# A nanobody against the helices and loop of FliT

The starting design is a 126-residue nanobody that lies across two helices of flagellar protein FliT, from an unclassified Bacteroidota, and the loop between them.

Target sequence: MSTSDRLDTLLRLGRQIREAAQAEEWDRATDLVTRRTKAFQKIGDEGEEGTSPSDMDRRKLQALFAQNESLAELFRCRRDEIEDELAQIGSLRRAQSSYRENSTESGALHDDLTG

Starting design: QVQLQESGGGLVQAGGSLRLSCAASGNIFRINYAGWYRQAPGKERELVASIFSNGGTSYADSVKGRFTISRDNAKNTVYLQMNSLKPEDTAVYYCAAIVDNPDAVVNPASAPPFYWGQGTQVTVSS

A model of the two together, with the target as the first chain:
């Protein structure tokens, strides 16, 4: 596999990660991130010693940089959304608990099912 | 964790030379790719030089013949020799690398694809 082919694979995986994330298919997005990271570790394994990358390869590297920044922003935004949702759930559960105390109930609060 | 640290920037007169260094520290098996990027005020970050582990290099047209990227694998360090500097070379220079490290093997989903330095300022006066 050439350096050019490996750069194409990385760019394709990045597009697939974005598509999975936008569709909220997070298990698939995580699998794709894992695959992309492993492919990054193979960069430089191809070609003859000292073979210079083409101008097209330079352009693909610059596109890959931009794609990587875009993906990082996407995941940061999603993490922030999840944190906001968890905070709202906590507030609703505290309000429910206060309401039940005023109504003389022994209700159990259900927190997030993780943990 | 893997960290990159640039050094060697500064103020130099047009026609002068500078040598930038990018030292990679942490648990690293090798540097698969390294690149020097630059960002001038008000402009987008631009890739100016790249080197792969097989020794292959490439350069932006604006720096060909004046800049040379090289590496010392024993020191996990990448260099940018900048000759015949021009005022338009004034920018913050960043190194970036793709490294082969244990974290990417053990936890691929949490390992970043690129590692970046914090940047070093190069100012070329006329």
């Amino acid at each position: 596999m050439s350096t050019s082919d490996r750069l194409d694979t990385l760019l394709r995986l990045g597009r697939q990660i974005r598509e999975a994330a936008q569709a909220e298919e997070w298990d698939r997005a995580t699998d794709l991130v894992t695959r992309r990271t492993k492919a990054f570790q193979k960069i430089g394994d191809e070609g003859e010693e000292g073979t210079s990358p083409s101008d097209m390869d330079r352009r693909k590297l610059q596109a890959l940089f931009a794609q990587n920044e875009s993906l990082a922003e996407l995941f940061r935004c999603r993490r922030d959304e999840i944190e906001d949702e968890l905070a709202q759930i906590g507030s609703l559960r505290r309000a429910q608990s206060s309401y039940r105390e005023n109504s003389t109930e022994s209700g159990a609060l259900h927190d997030d099912l993780t943990g | 964790q893997v960290q990159l640290q640039e050094s060697g920037g500064g103020l130099v007169q047009a026609g002068g030379s500078l040598r930038l260094s990018c030292a990679a520290s942490g648990n690293i098996f090798r540097i698969n790719y390294a690149g020097w990027y630059r960002q001038a005020p008000g402009k987008e970050r631009e890739l100016v030089a790249s080197i792969f582990s097989n020794g292959g290099t490439s350069y932006a047209d604006s720096v060909k013949g004046r800049f040379t990227i090289s590496r010392d694998n024993a020191k996990n360090t990448v260099y940018l020799q900048m000759n015949s500097l021009k005022p338009e070379d004034t920018a913050v220079y960043y190194c970036a690398a793709i490294v082969d490290n244990p974290d990417a093997v053990v936890n691929p989903a949490s390992a970043p694809p690129f590692y970046w330095g914090q940047g070093t300022q190069v100012t070329v006066s006329s």

All structures and binding outcomes here come from computation rather than measurement. Residues are numbered sequentially along each chain, not by an antibody scheme.

In CDR3, I98, P113 and F114 gather around target F40, while F114 and framework residues Y37 and W116 meet target F65. CDR2 follows the target loop, laying F52 against it and hydrogen-bonding to its backbone through S53 and N54. In CDR1, R30 forms a salt bridge with target D45. Each round mutates the working design, the best so far, and is compared with it.

## The CDR3 rim and the target loop

In round 1, A109N leaves computed binding about the same. The alanine only grazes target T30 and V33, and the asparagine is similarly peripheral beside target F75. Its amide finds no steady partner, and the mutation is set aside.

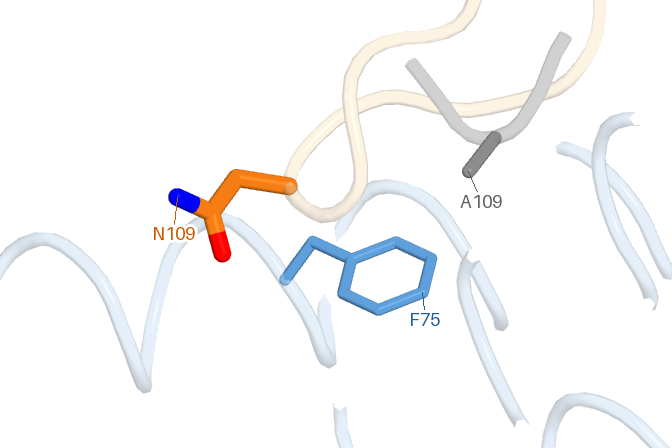
A109N near target F75, with the old binder laid onto the new pose; old side chains are gray, new ones orange and target residues blue. The close-ups each come from a single predicted structure, whose polar contacts are dashed; only those that persist from model to model count as bonds in the text.

Round 2 tries S53A, and predicted binding is essentially unchanged. Serine hydrogen-bonds to the backbone of target G44, whereas alanine simply rests against that residue. The bond seems to add little here, perhaps because water can replace it. Serine stays.

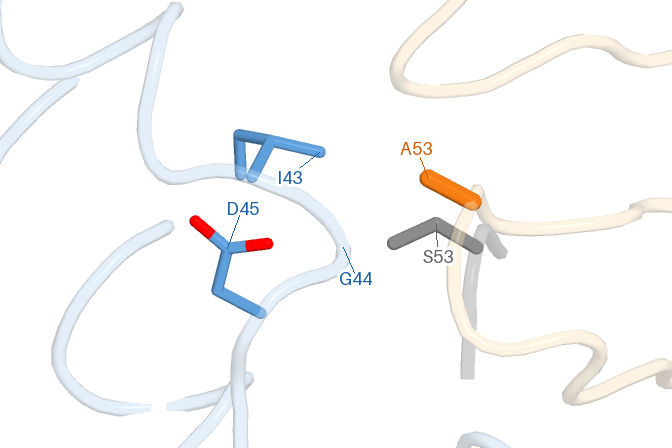
S53A beside target I43, G44 and D45.

## Around target F40 and the adjoining loop

Round 3 combines I98L and A109D, and computed binding goes down. Leucine keeps the isoleucine's contact with target F40 and also reaches target I43. Aspartate 109 trades a glancing approach to target T30 and V33 for one to F75 and R79, with no salt bridge. These contacts do not explain the loss, and neither mutation is kept.

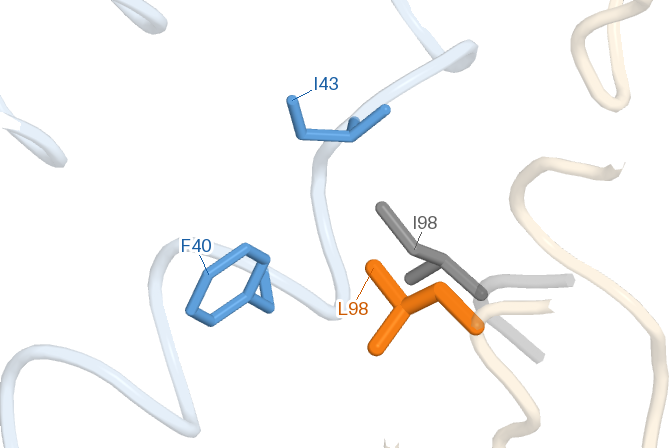
I98L against target F40 and I43.

With N32L and S53E in round 4, the nanobody is predicted to bind more weakly. Leucine 32 still touches target Q41 but lacks the asparagine's hydrogen bond to that backbone and its contact with target I43. Glutamate 53 gives up the bond to target G44 and brings negative charge close to target D45. Either change could be costly, and both are dropped.

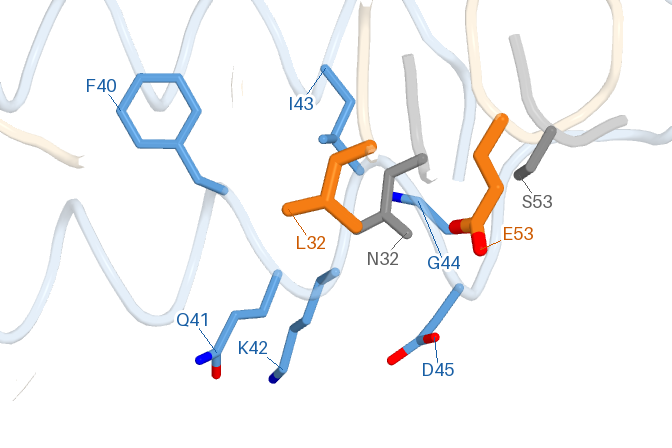
N32L and S53E along the target stretch from F40 to D45.

Round 5 pairs F52V with I98Y, and computed binding falls steeply. In the working design, F52 spans target I43, G44, P53 and L61, and I98 meets target F40. The variant cannot be placed reliably on FliT, so its contacts are unknown. Shrinking one hydrophobic anchor while enlarging another may spoil the fit, and the pair is discarded.

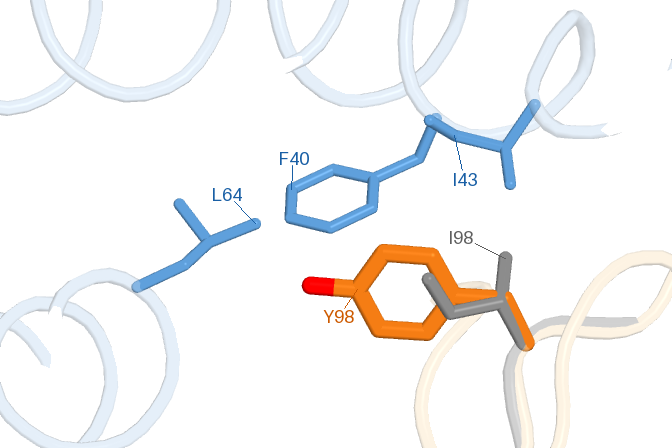
I98Y near target F40, I43 and L64, with the variant laid onto the earlier design's pose.

In round 6, S58V and V99Y together lower computed binding. Valine 58 retains the serine's contact with target P53 and adds target R58. Position 99, previously without a steady partner, now brushes target Q41. Some contacts appear elsewhere, but binder F114 loses target L64. The cost cannot be assigned to either mutation, and both are left behind.

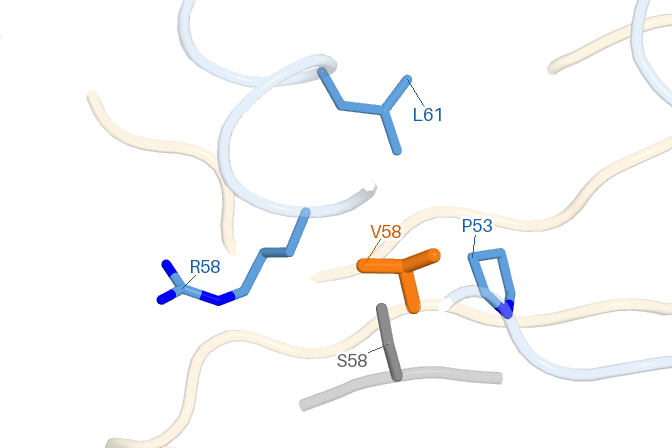
S58V beside target P53, R58 and L61.

Round 7 makes I98Y alone, and this variant is predicted to bind more weakly. Tyrosine still meets target F40, but binder P113 loses that ring and F114 loses target L64, despite new contacts at the rim. The larger side chain probably displaces its neighbours, so isoleucine stays. The steeper fall in round 5 suggests that F52V carries a cost of its own.

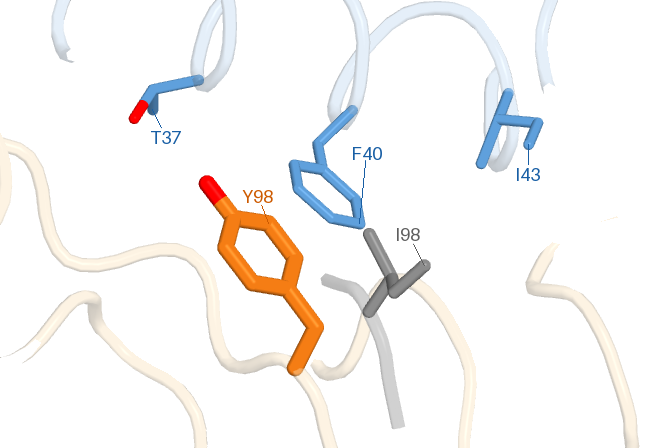
I98Y among target T37, F40 and I43.

## The polar edge at target G44 and Q41

S53T, in round 8, makes no appreciable difference to computed binding. Despite its hydroxyl, threonine touches target G44 without the serine's hydrogen bond. Together with the alanine result, this suggests that a small, neutral side chain is enough. The working design is unchanged.

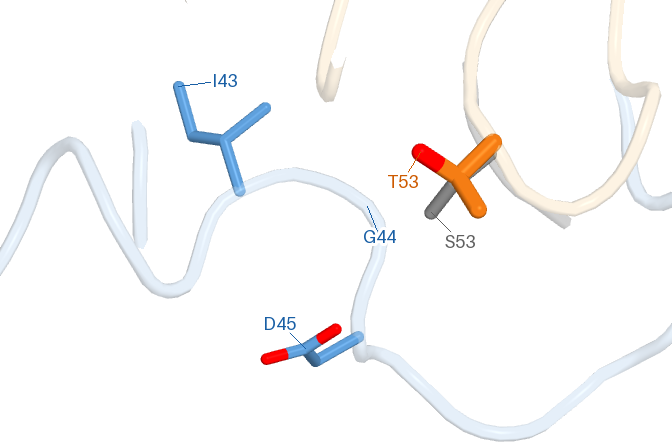
S53T beside target I43, G44 and D45.

Round 9 introduces D100F, and computed binding holds level. Aspartate scarcely reaches target Q41, while phenylalanine lies against it. A ring set on a polar side chain may bury too little hydrophobic surface to matter, and it is not adopted.

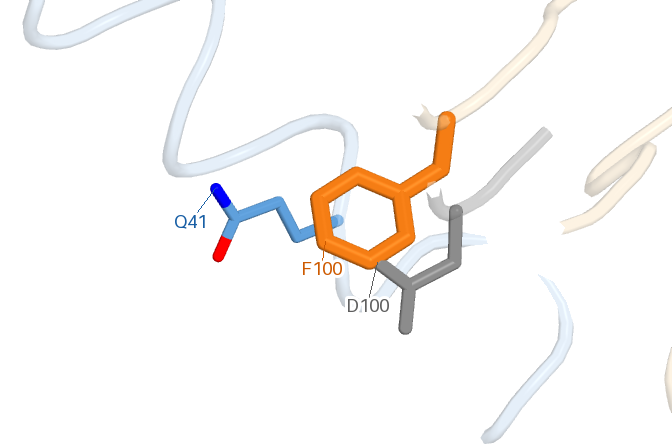
D100F next to target Q41.

## CDR3 and CDR1 across the helical face

Round 10 brings P112L and F114I, and the nanobody is predicted to bind more tightly. Proline 112 has no steady partner, whereas leucine reaches target A72. Isoleucine 114 preserves the phenylalanine's contacts with target F40, F65 and N68, though not L64. Nearby, the backbone of binder A111 gains a hydrogen bond to target T37, and D100 closes on target Q41. Removing a rigid proline and a bulky ring may let CDR3 settle onto the helices, but the two contributions cannot be separated. Both mutations enter the working design.

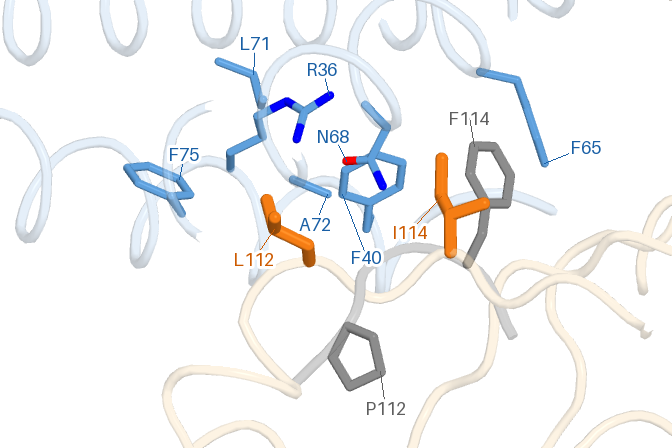
P112L and F114I with target R36, F40, F65, N68, L71, A72 and F75.

In round 11, D100K sends computed binding down. In the working design, the aspartate now hydrogen-bonds to target Q41. Lysine stays in contact but exchanges that bond for a salt bridge with target D45. Meanwhile, binder R30 and N54 lose their bonds to the backbone of target Q41 and E46, respectively, and F52 loses target G44. The new charge pair apparently fails to repay this disruption, so aspartate remains.

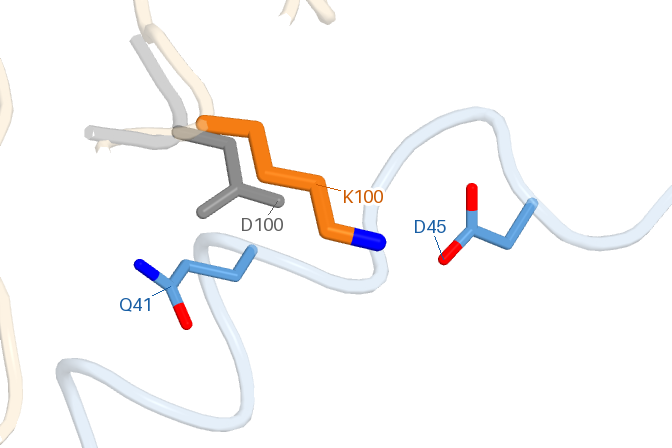
D100K with target Q41 and D45.

Computed binding goes up with Y33I in round 12. Tyrosine touches target L61 and F65, while isoleucine lies between target I43 and L61. Binder N32 gains a hydrogen bond to the backbone of target F40, and N54 gains one to that of target T51, although F52 loses target I43 and D100 its bond to target Q41. The smaller, branched side chain may allow CDR1 and CDR2 a closer approach. Y33I is carried forward.

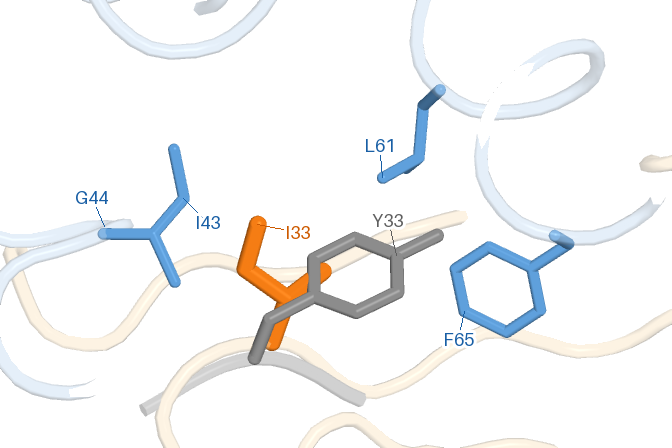
Y33I among target I43, G44, L61 and F65.

## CDR2 along the acidic loop

Round 13 tests S53D, which is predicted to bind far more weakly and is rejected. Serine by now hydrogen-bonds to both target D45 and the backbone of target G44, whereas aspartate merely touches G44. Binder R30 and N32 also lose bonds to the target backbone. Since alanine and threonine are tolerated in earlier rounds, the likely cause is negative charge beside an acidic loop, which would also fit the S53E variant.

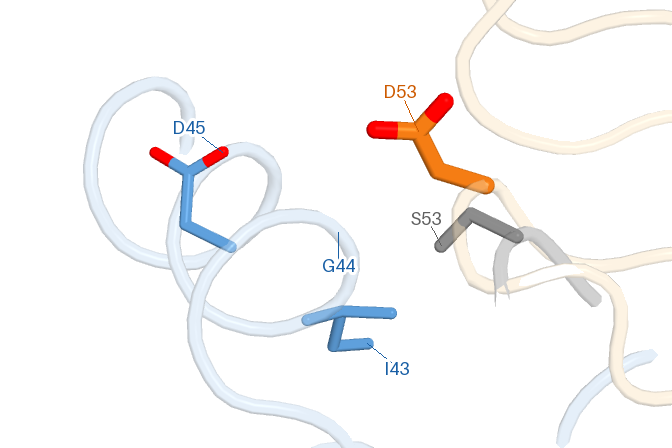
S53D beside target I43, G44 and D45.

With G56N in round 14, computed binding declines. Glycine skims the target from G50 to P53, while asparagine bonds to the backbone of target T51 and rests on P53. However, binder N54 loses its own bonds to target G50 and T51, along with its contact with target D45. The added side chain seems to compete with an established neighbour, and glycine is retained.

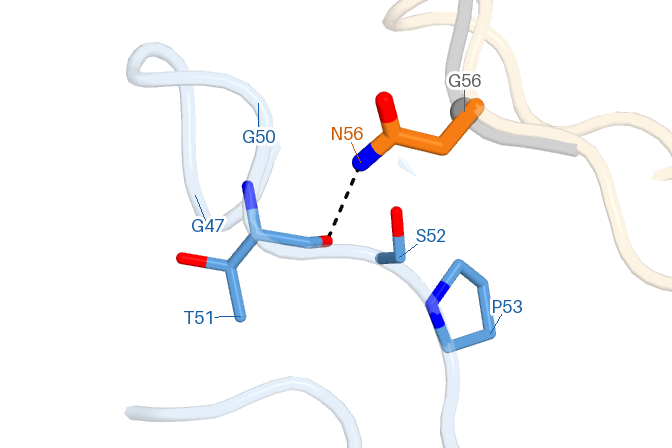
G56N near target G47, G50, T51, S52 and P53.

Round 15 makes S58V on its own, and computed binding rises. Serine touches only target P53, whereas valine also meets target R58, plausibly matching its methyl groups to the proline ring and the arginine's aliphatic stem. The mutation is kept. This points to V99Y as the liability in round 6, although the working design has changed in between.

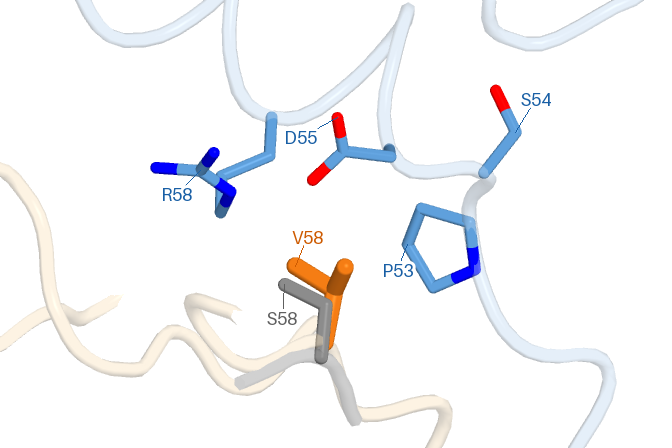
S58V with target P53, S54, D55 and R58.

## The interface as a whole

The best design carries Y33I, S58V, P112L and F114I. It is predicted to bind far more tightly than the starting design, and its interface is modelled with confidence.

Final design: QVQLQESGGGLVQAGGSLRLSCAASGNIFRINIAGWYRQAPGKERELVASIFSNGGTVYADSVKGRFTISRDNAKNTVYLQMNSLKPEDTAVYYCAAIVDNPDAVVNPASALPIYWGQGTQVTVSS

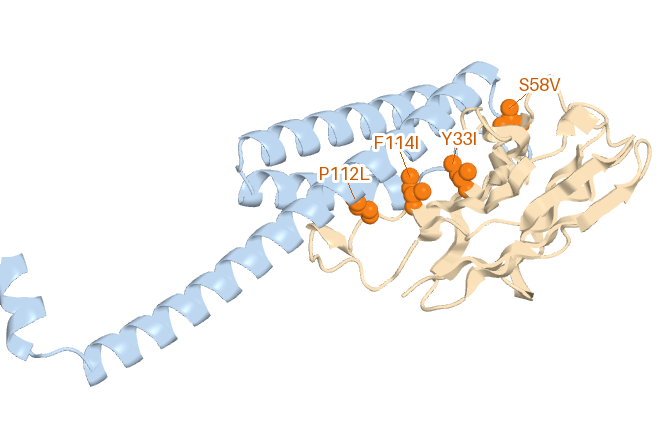
The final complex, with FliT pale blue, the nanobody pale orange and the side chains that differ from the start as orange spheres.

On the FliT helices, the predictions favor a closely fitted hydrophobic surface. Binder I98 and I114 bridge target F40 and F65, supported by P113, Y37 and W116. I33 covers target I43 and L61, and L112 extends to target L71, A72 and F75. Branched aliphatic side chains suit positions 33 and 98, where tyrosine fares worse, and also 112 and 114, tested only as a pair.

Along the loop and its flanks, the predictions favor keeping the broad ring of binder F52, with valine at 58 and a small, neutral residue at 53. Binder R30, N32 and N54 supply hydrogen bonds to the target backbone, R30 also pairs with target D45, and glycine at 56 appears to leave N54 room. The changes to avoid are negative charge at 53, aromatic bulk at 98, and new polar contacts, such as those of K100 or N56, that come at the expense of this backbone network.